Interviewer: The target is an archaeal HTH asnC-type domain-containing protein: MNQRILKLLKMDGKMTYREIASKLRRSPSTVRDRIRRMEDYEVILGYAAIVNNEQMGMQADAIVLANLAENVTAKELRTLQEVDGVMEVLMVSGGKRVMVRLHAPDNRALDAIISNALAPLGLKDMDVRIVLESLMRFPGV

The starting nanobody, numbered sequentially like the target, is: QLQLVESGGGLVQAGGSMRLSCAASRNIKNYNLGWHRQAPGKQRELVAKIASTITNYADSVKGRFTISRDNTKNTVYLQMNSLKVEDTAVYYCAAFGLRSLEWYWGQGTQVTVSS

Predicted starting complex, target first:
């Protein structure tokens, strides 16, 4: 049942307990208790709106691949969550081990984030790729 | 907004030591912090910066200067050792706001190194 609930929420995160229960032929209280348990155990990490950032004035969208200075750990990298415009930070395999997704109003603001937030934290040899078009925005799980 | 006030500058003999302090008007957790300096007739230059626990220094001061921060006191420090006459400058505290994406500057403190 939990996997069926998750499948519905992945398609529509605003589904009510009652709507889910109707589709699964279960009681709303059972669905609620399952969802709350999945939230408590971090099976569901959270809920968020998927926003068209270009319509909100964020005209610059970039992927940054970087090396790390030797003294930079995951603890330091997590501080990037406090930077306005940093949308995602991943440790990845390969030569450049960190990926940062950036949204900014324009290229000048993008450069300010790179120069004044990323570089000082120890991100080096940054390969900046401008996103020309977003073909699918729904985040996978 | 964030206000920065430097202190600790003054006159010091070459080879001496000095510690600069920068008091922030609010919590500095979400800021990258640094020290810049401007000698007479020269452009302002980066001296030291700190992001989280990661520090970086200009080559001219590496090994002699140490930047640190105390988030509980909202204060940034610059320990300057083995001072040289060429270190004479106005020293500015600087902060880059990770949320605002803006720079904030102090008024500066004079450091004069005499031979």
């Amino acid at each position: 049942m939990n996997q069926r609930i998750l499948k519905l929420l992945k398609m529509d995160g605003k589904m009510t307990y009652r709507e889910i229960a109707s589709k699964l032929r279960r009681s709303p209280s059972t669905v609620r208790d399952r969802i709350r348990r999945m939230e408590d155990y971090e099976v569901i990490l959270g809920y968020a709106a998927i926003v068209n950032n270009e319509q909100m004035g964020m005209q610059a969208d970039a992927i940054v691949l970087a090396n790390l200075a030797e003294n930079v750990t995951a603890k330091e990298l997590r501080t990037l969550q406090e930077v306005d415009g940093v949308m995602e930070v991943l440790m990845v395999s390969g030569g450049k081990r960190v990926m940062v997704r950036l949204h900014a109003p324009d290229n000048r603001a993008l450069d300010a984030i790179i120069s004044n937030a990323l570089a000082p934290l120890g991100l080096k040899d940054m390969d900046v790729r401008i996103v020309l078009e977003s073909l699918m925005r729904f985040p996978g799980v | 907004q964030l206000q920065l006030v430097e202190s600790g500058g003054g006159l010091v003999q070459a080879g001496g030591s000095m510690r600069l302090s920068c008091a922030a008007s609010r919590n500095i957790k979400n800021y990258n912090l640094g020290w810049h300096r401007q000698a007479p007739g020269k452009q302002r230059e980066l001296v030291a910066k700190i992001a989280s626990t990661i520090t970086n220094y200009a080559d001219s001061v590496k090994g002699r200067f140490t930047i640190s921060r105390d988030n509980t006191k909202n204060t940034v420090y610059l320990q300057m050792n083995s001072l040289k006459v060429e270190d004479t400058a106005v020293y500015y505290c600087a902060a880059f706001g990770l949320r605002s994406l803006e720079w904030y500057w102090g008024q500066g403190t004079q450091v004069t190194v005499s031979s």

Designer: Every structure here is a computed model of the two proteins together, and every binding outcome is a prediction rather than a measurement.

Interviewer: What happens with N30L, in the binder's CDR1?

Designer: It ranks about the same, so the starting design remains the parent. Leucine rests against the target's Glu82 as asparagine does, suggesting that this contact needs no amide. Elsewhere, binder Leu98 loses touch with target Ala117.

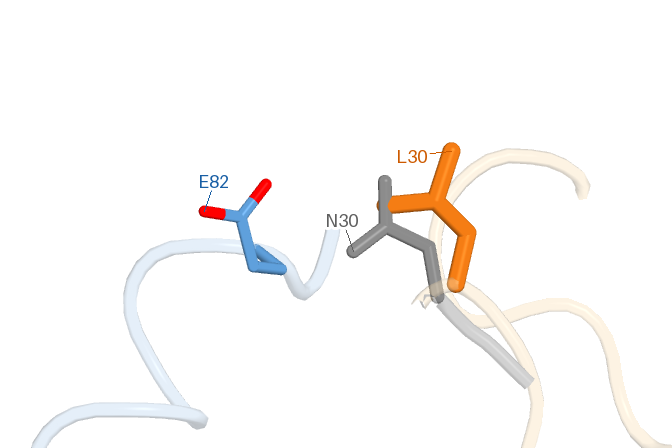
N30L beside target Glu82, with the old side chain gray, the new one orange and the target blue. These views use one predicted model apiece and draw its polar contacts as dashes; the text counts only contacts that most of the models share.

Interviewer: How about A51M+F96L+L101R?

Designer: That variant ranks far worse. In the parent, Ala51 of CDR2 meets target Pro120 and Leu121, while Phe96 and Leu101 of CDR3 meet target Asn116 and Ile113, respectively. The variant cannot be placed reliably. Added bulk, a lost ring or a charge beside a hydrophobic residue could each be responsible.

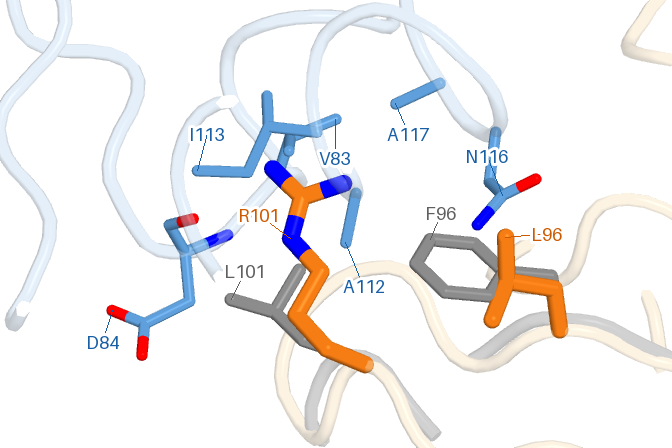
L101R and F96L overlaid on the parent's pose, near target Asp84, Ile113 and Asn116.

Interviewer: And N30L+L33M+S52A?

Designer: This ranks better and becomes the parent. Binder Leu30 keeps the contact with target Glu82, position 33 has no consistent target contact either way, and Ala52, like serine, only grazes target Glu76, Thr79 and Leu121. Binder Leu98 again lets go of target Ala117. These contacts don't explain the gain.

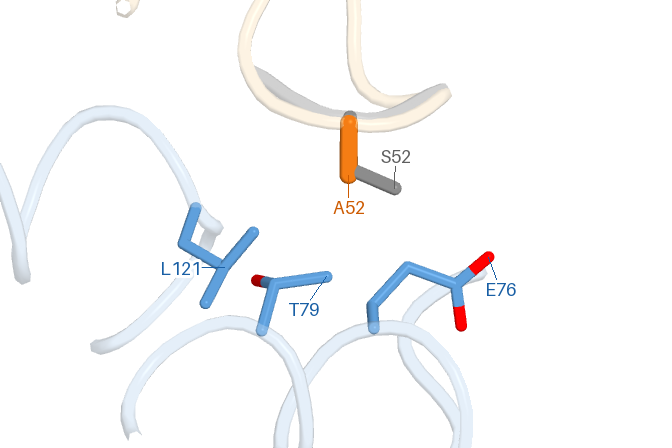
S52A with target Glu76, Thr79 and Leu121.

Interviewer: What does L30I+F96L+L98I do?

Designer: It ranks far worse, with no dependable binding arrangement. The parent's Leu98 lies against target Glu82 and Val83 and forms a backbone-to-backbone hydrogen bond with Asp84. Isoleucine branches closer to the backbone and might disturb that pairing, but its effect can't be separated from the other mutations.

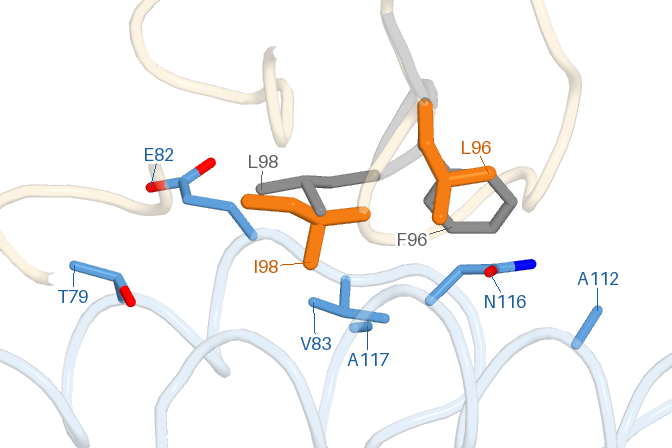
L98I and F96L overlaid on the parent's pose, near target Glu82, Val83 and Asn116.

Interviewer: What about L98F+L101D+W103P, all in CDR3?

Designer: The variant ranks far worse, and its position on the target is uncertain. It enlarges binder Leu98, puts a charge where Leu101 meets target Ile113, and removes the Trp103 ring from target Asn116. Proline also constrains the backbone. Any of these might disrupt the loop's fit.

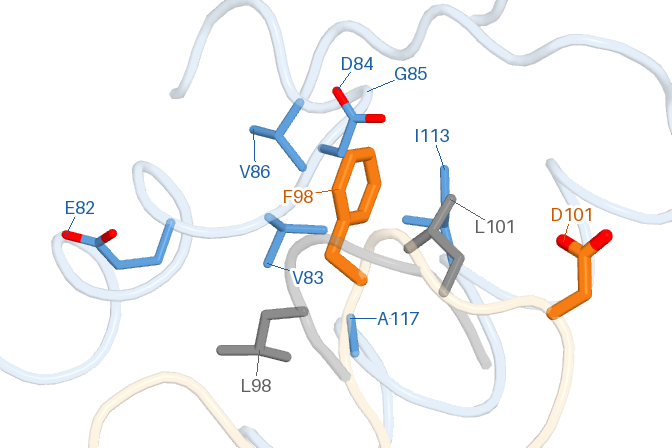
L101D and L98F overlaid on the parent's pose, near target Val83, Asp84 and Ile113.

Interviewer: How does T53S fare in CDR2?

Designer: Its rank is essentially unchanged, and the parent stays. Both side chains hydrogen-bond to target Glu76, so threonine's extra methyl group seems dispensable.

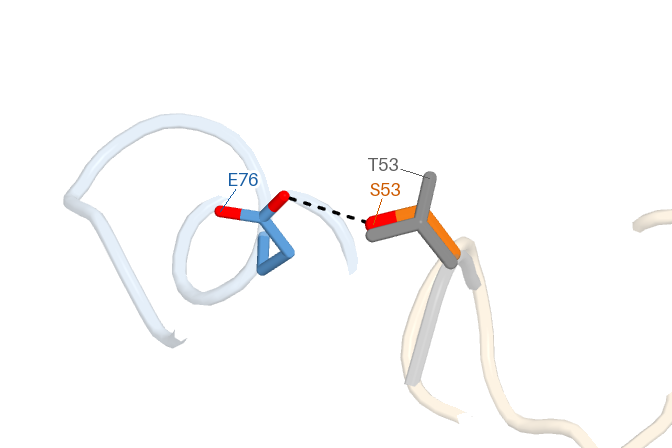
T53S beside target Glu76.

Interviewer: And F96Q on its own?

Designer: It ranks far worse. The parent's Phe96 lies against target Asn116, whereas the glutamine variant has no trustworthy placement. A flexible polar amide apparently cannot replace that flat, hydrophobic ring, even beside a polar target residue.

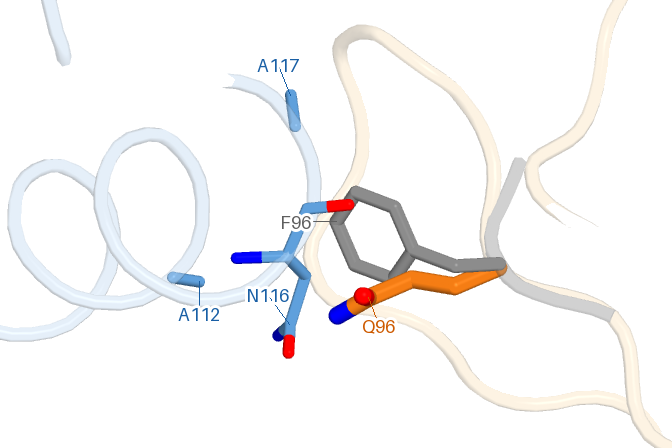
F96Q overlaid on the parent's pose, with target Ala112, Asn116 and Ala117.

Interviewer: What comes of K49N+T53S+T55L, in CDR2?

Designer: It ranks better, and all three mutations carry forward. Binder Asn49 only brushes target Pro120, which lysine contacts more fully. Ser53 retains the hydrogen bond to target Glu76, and position 55 still has no steady contact. Nearby, binder Ala52 now settles against target Thr79, and binder Asn56 hydrogen-bonds to the backbone of target Pro120. The loop may sit better overall, though no single mutation can take the credit.

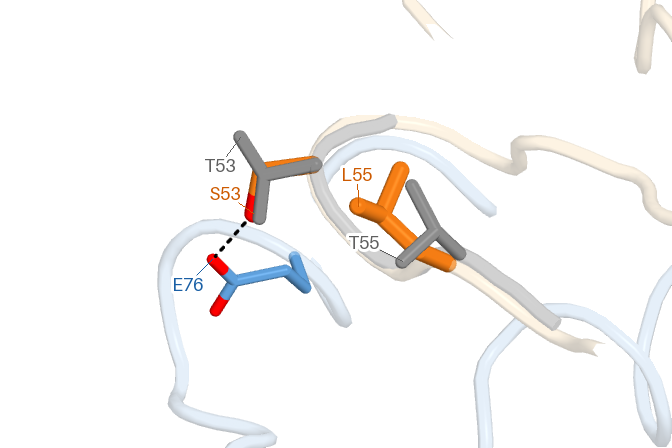
T53S and T55L with target Glu76.

Interviewer: Where does A52Q+S53K+F96T land?

Designer: It ranks far worse and yields no reliable complex. Long side chains replace the small ones facing target Thr79 and Glu76, and the binder loses the ring that now touches target Ala112 and Asn116. Lysine might seem suited to Glu76, but this combination can't tell us whether it is.

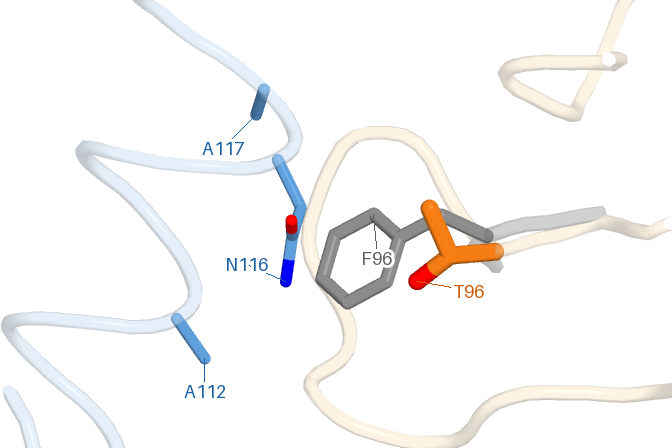
F96T overlaid on the parent's pose, with target Ala112, Asn116 and Ala117.

Interviewer: What about F96N?

Designer: Asparagine ranks far worse, leaving the binder's placement unresolved. As with glutamine, an amide probably fails to supply the broad surface that phenylalanine presents to target Ala112 and Asn116.

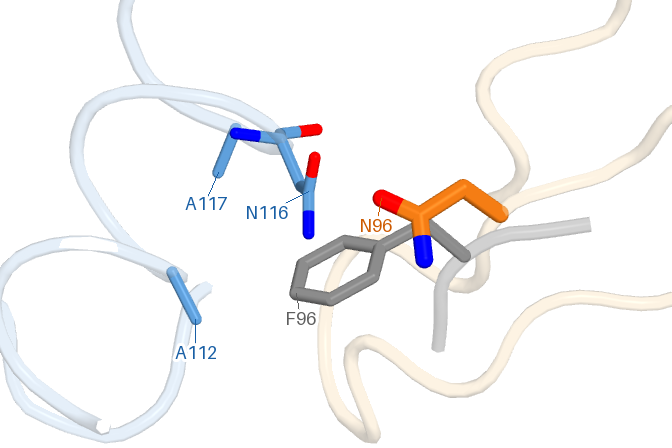
F96N with target Ala112, Asn116 and Ala117.

Interviewer: And N49K+S53T+F96W?

Designer: This variant ranks far worse. Binder Lys49 regains its contact with target Pro120, and Thr53 keeps the bond to target Glu76. Tryptophan reaches target Ile113 and Ala117 as well as Ala112 and Asn116, but binder Leu30 separates from target Glu82. The larger ring may shift the binder, although the two reversions could also contribute. Touching more of the target at one position doesn't guarantee a better design.

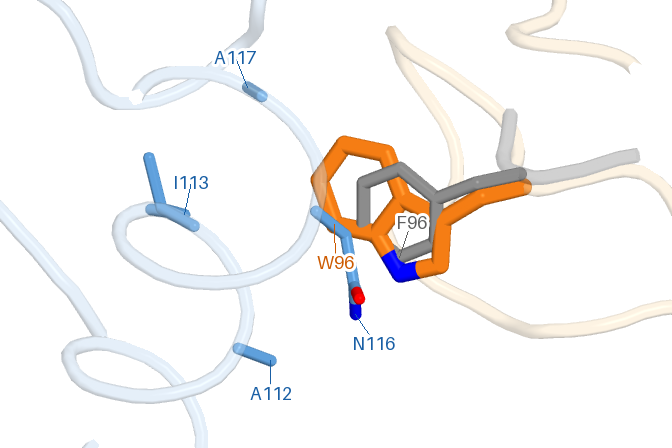
F96W with target Ala112, Ile113, Asn116 and Ala117.

Interviewer: How does A51K do?

Designer: It ranks far worse, with no credible docking geometry. The binder's Ala51 tucks its methyl group against target Pro120 and Leu121. Lysine is probably too long for that nonpolar spot, and burying its charge would be costly.

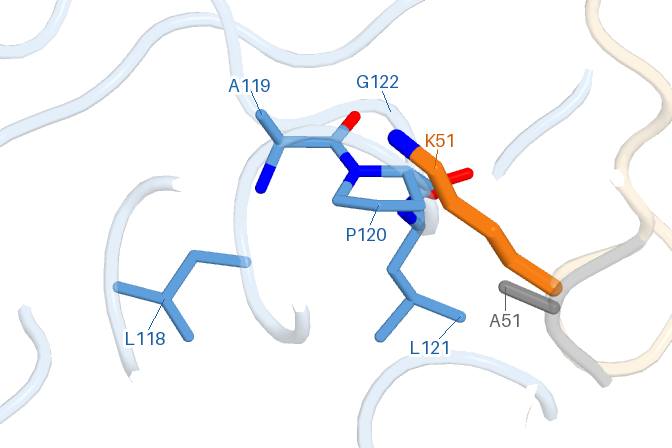
A51K overlaid on the parent's pose, near target Pro120, Leu121 and Gly122.

Interviewer: What happens when A52S restores the original serine?

Designer: The variant ranks about level with the parent, which keeps alanine. Either residue sits against target Thr79, so in this background the hydroxyl appears to make little difference.

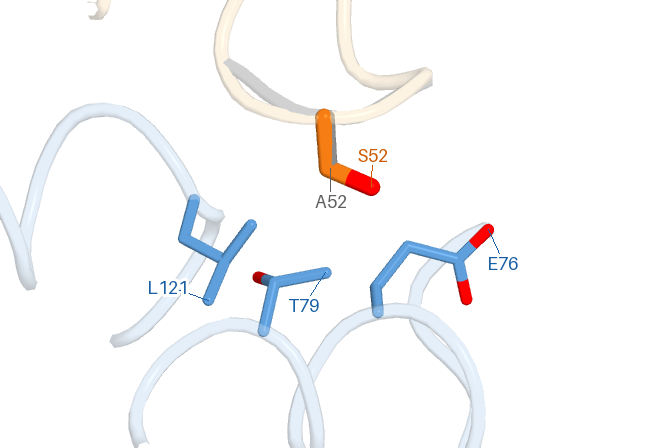
A52S with target Glu76, Thr79 and Leu121.

Interviewer: And N56V, farther along CDR2?

Designer: There is no real change in rank, and Asn56 stays. Valine gives up the hydrogen bond to the backbone of target Pro120 and only skims that residue. The bond may be worth little overall, perhaps because water can satisfy the same groups.

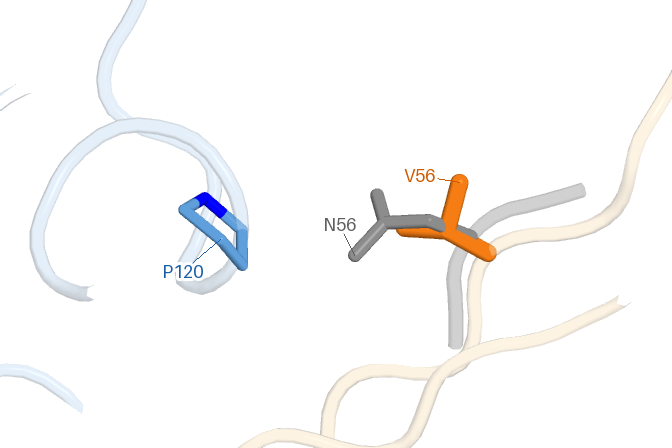
N56V beside target Pro120.

Interviewer: What does N32V do in CDR1?

Designer: It ranks better and is the new parent. The binder trades a hydrogen bond to the backbone of target Asn116 for nonpolar contact with target Pro120, whose ring plausibly suits valine. Other contacts shift too. Binder Ala52 gains contact with target Glu76, Ser53 adds a backbone hydrogen bond to it, and Leu98 exchanges target Glu82 for Ala117. Binder Ile54 leaves target Leu121. The benefit may reflect both local chemistry and this resettling.

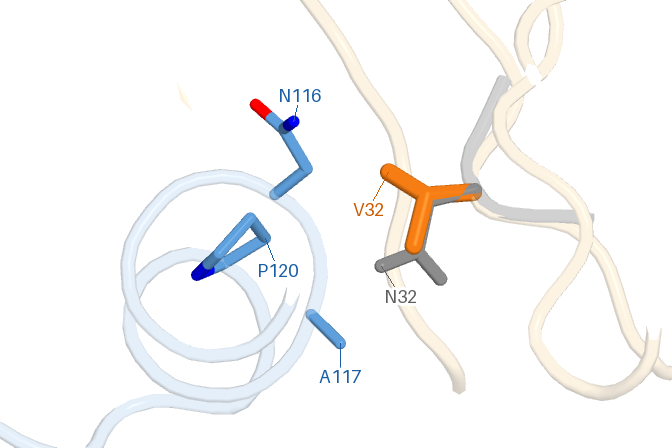
N32V with target Asn116, Ala117 and Pro120.

Interviewer: How about A51V+F96L+L101W?

Designer: That ranks far worse, and no clear binding mode emerges. It enlarges the binder residue facing target Pro120 and Leu121, removes the ring beside Asn116, and adds bulk where binder Leu101 meets target Asp84 and Ile113. Crowding and loss of the ring are both plausible causes.

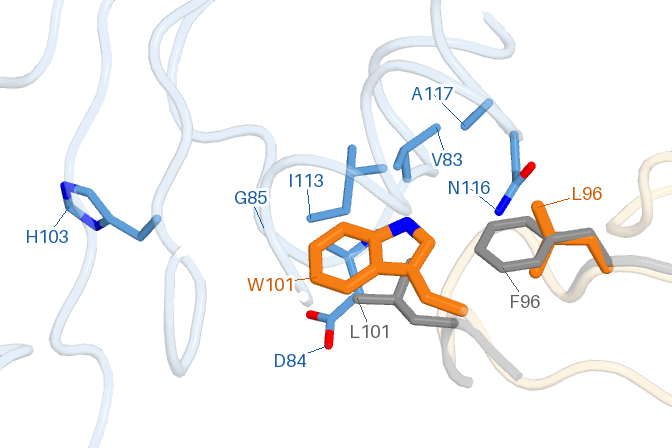
L101W and F96L overlaid on the parent's pose, near target Asp84, Ile113 and Asn116.

Interviewer: What about F96T alone?

Designer: Threonine ranks far worse. It scarcely reaches target Asn116, and binder Leu101 loses its contact with target Asp84. This short side chain seems unable to fill the space that phenylalanine occupies.

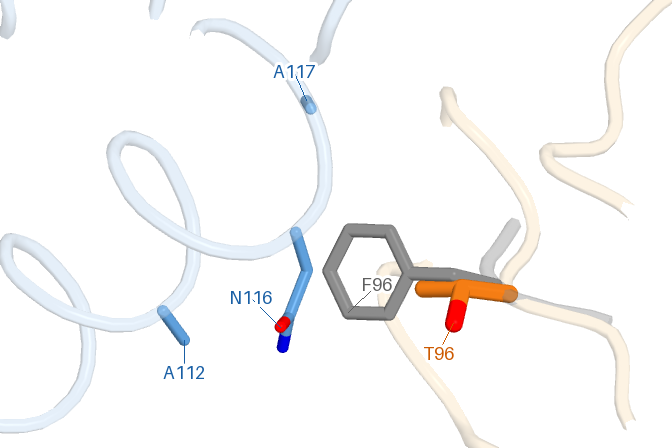
F96T with target Ala112, Asn116 and Ala117.

Interviewer: And I54H, in CDR2?

Designer: It ranks much the same, so isoleucine stays. Histidine keeps both the contact and the backbone hydrogen bond with target Glu76, while swapping target Asn71 and Val72 for Leu121 and Gly122. The exchange appears roughly even.

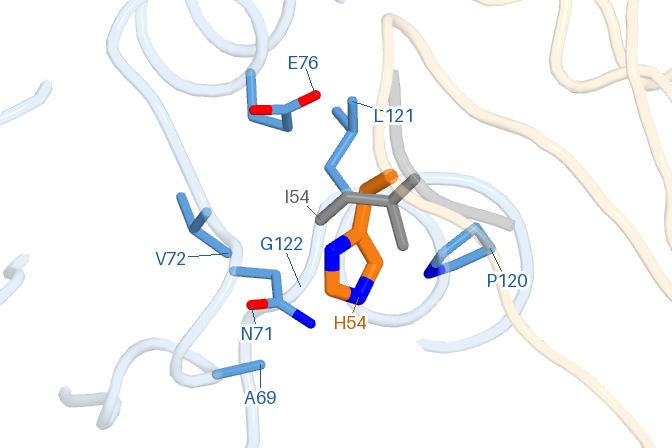
I54H with target Asn71, Val72, Glu76, Leu121 and Gly122.

Interviewer: Which design is best overall?

Designer: The one carrying N30L+N32V+L33M+K49N+S52A+T53S+T55L. It ranks far better than the start, and its interface is predicted with confidence. Its sequence is: QLQLVESGGGLVQAGGSMRLSCAASRNIKLYVMGWHRQAPGKQRELVANIAASILNYADSVKGRFTISRDNTKNTVYLQMNSLKVEDTAVYYCAAFGLRSLEWYWGQGTQVTVSS

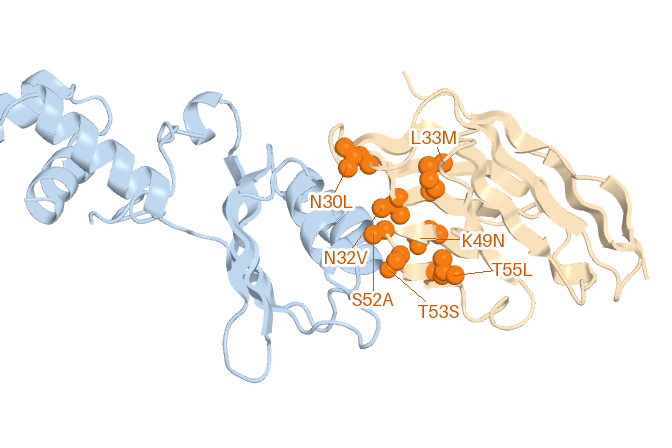
The final complex, with the target pale blue, the binder pale orange and side chains that differ from the start as orange spheres.

Interviewer: What does this target want from a binder?

Designer: In CDR3, the predictions favor Phe96 against target Asn116. Glutamine, asparagine and threonine each rank far worse there, as do the combinations containing leucine or tryptophan. Around it, the best design keeps Leu98 paired with the backbone of target Asp84, Arg99 in a salt bridge with target Glu82, Leu101 on target Ile113 and Trp103 on target Asn116, though no variant isolates their contributions.

At target Pro120 and Leu121, the predictions favor compact nonpolar side chains, with binder Val32 against the proline and Ala51 against both. At target Glu76, the favored designs have a small residue at binder position 52, a hydroxyl at 53 and, in the best case, backbone hydrogen bonds from 53 and 54. Binder positions 30, 54 and 56 each tolerate a chemically different residue.

The predictions argue most clearly against a polar replacement for binder Phe96 or a lysine at 51. Bulk or charge at 101 and reshaping Leu98 or Trp103 also look risky, but that evidence comes only from combined mutations.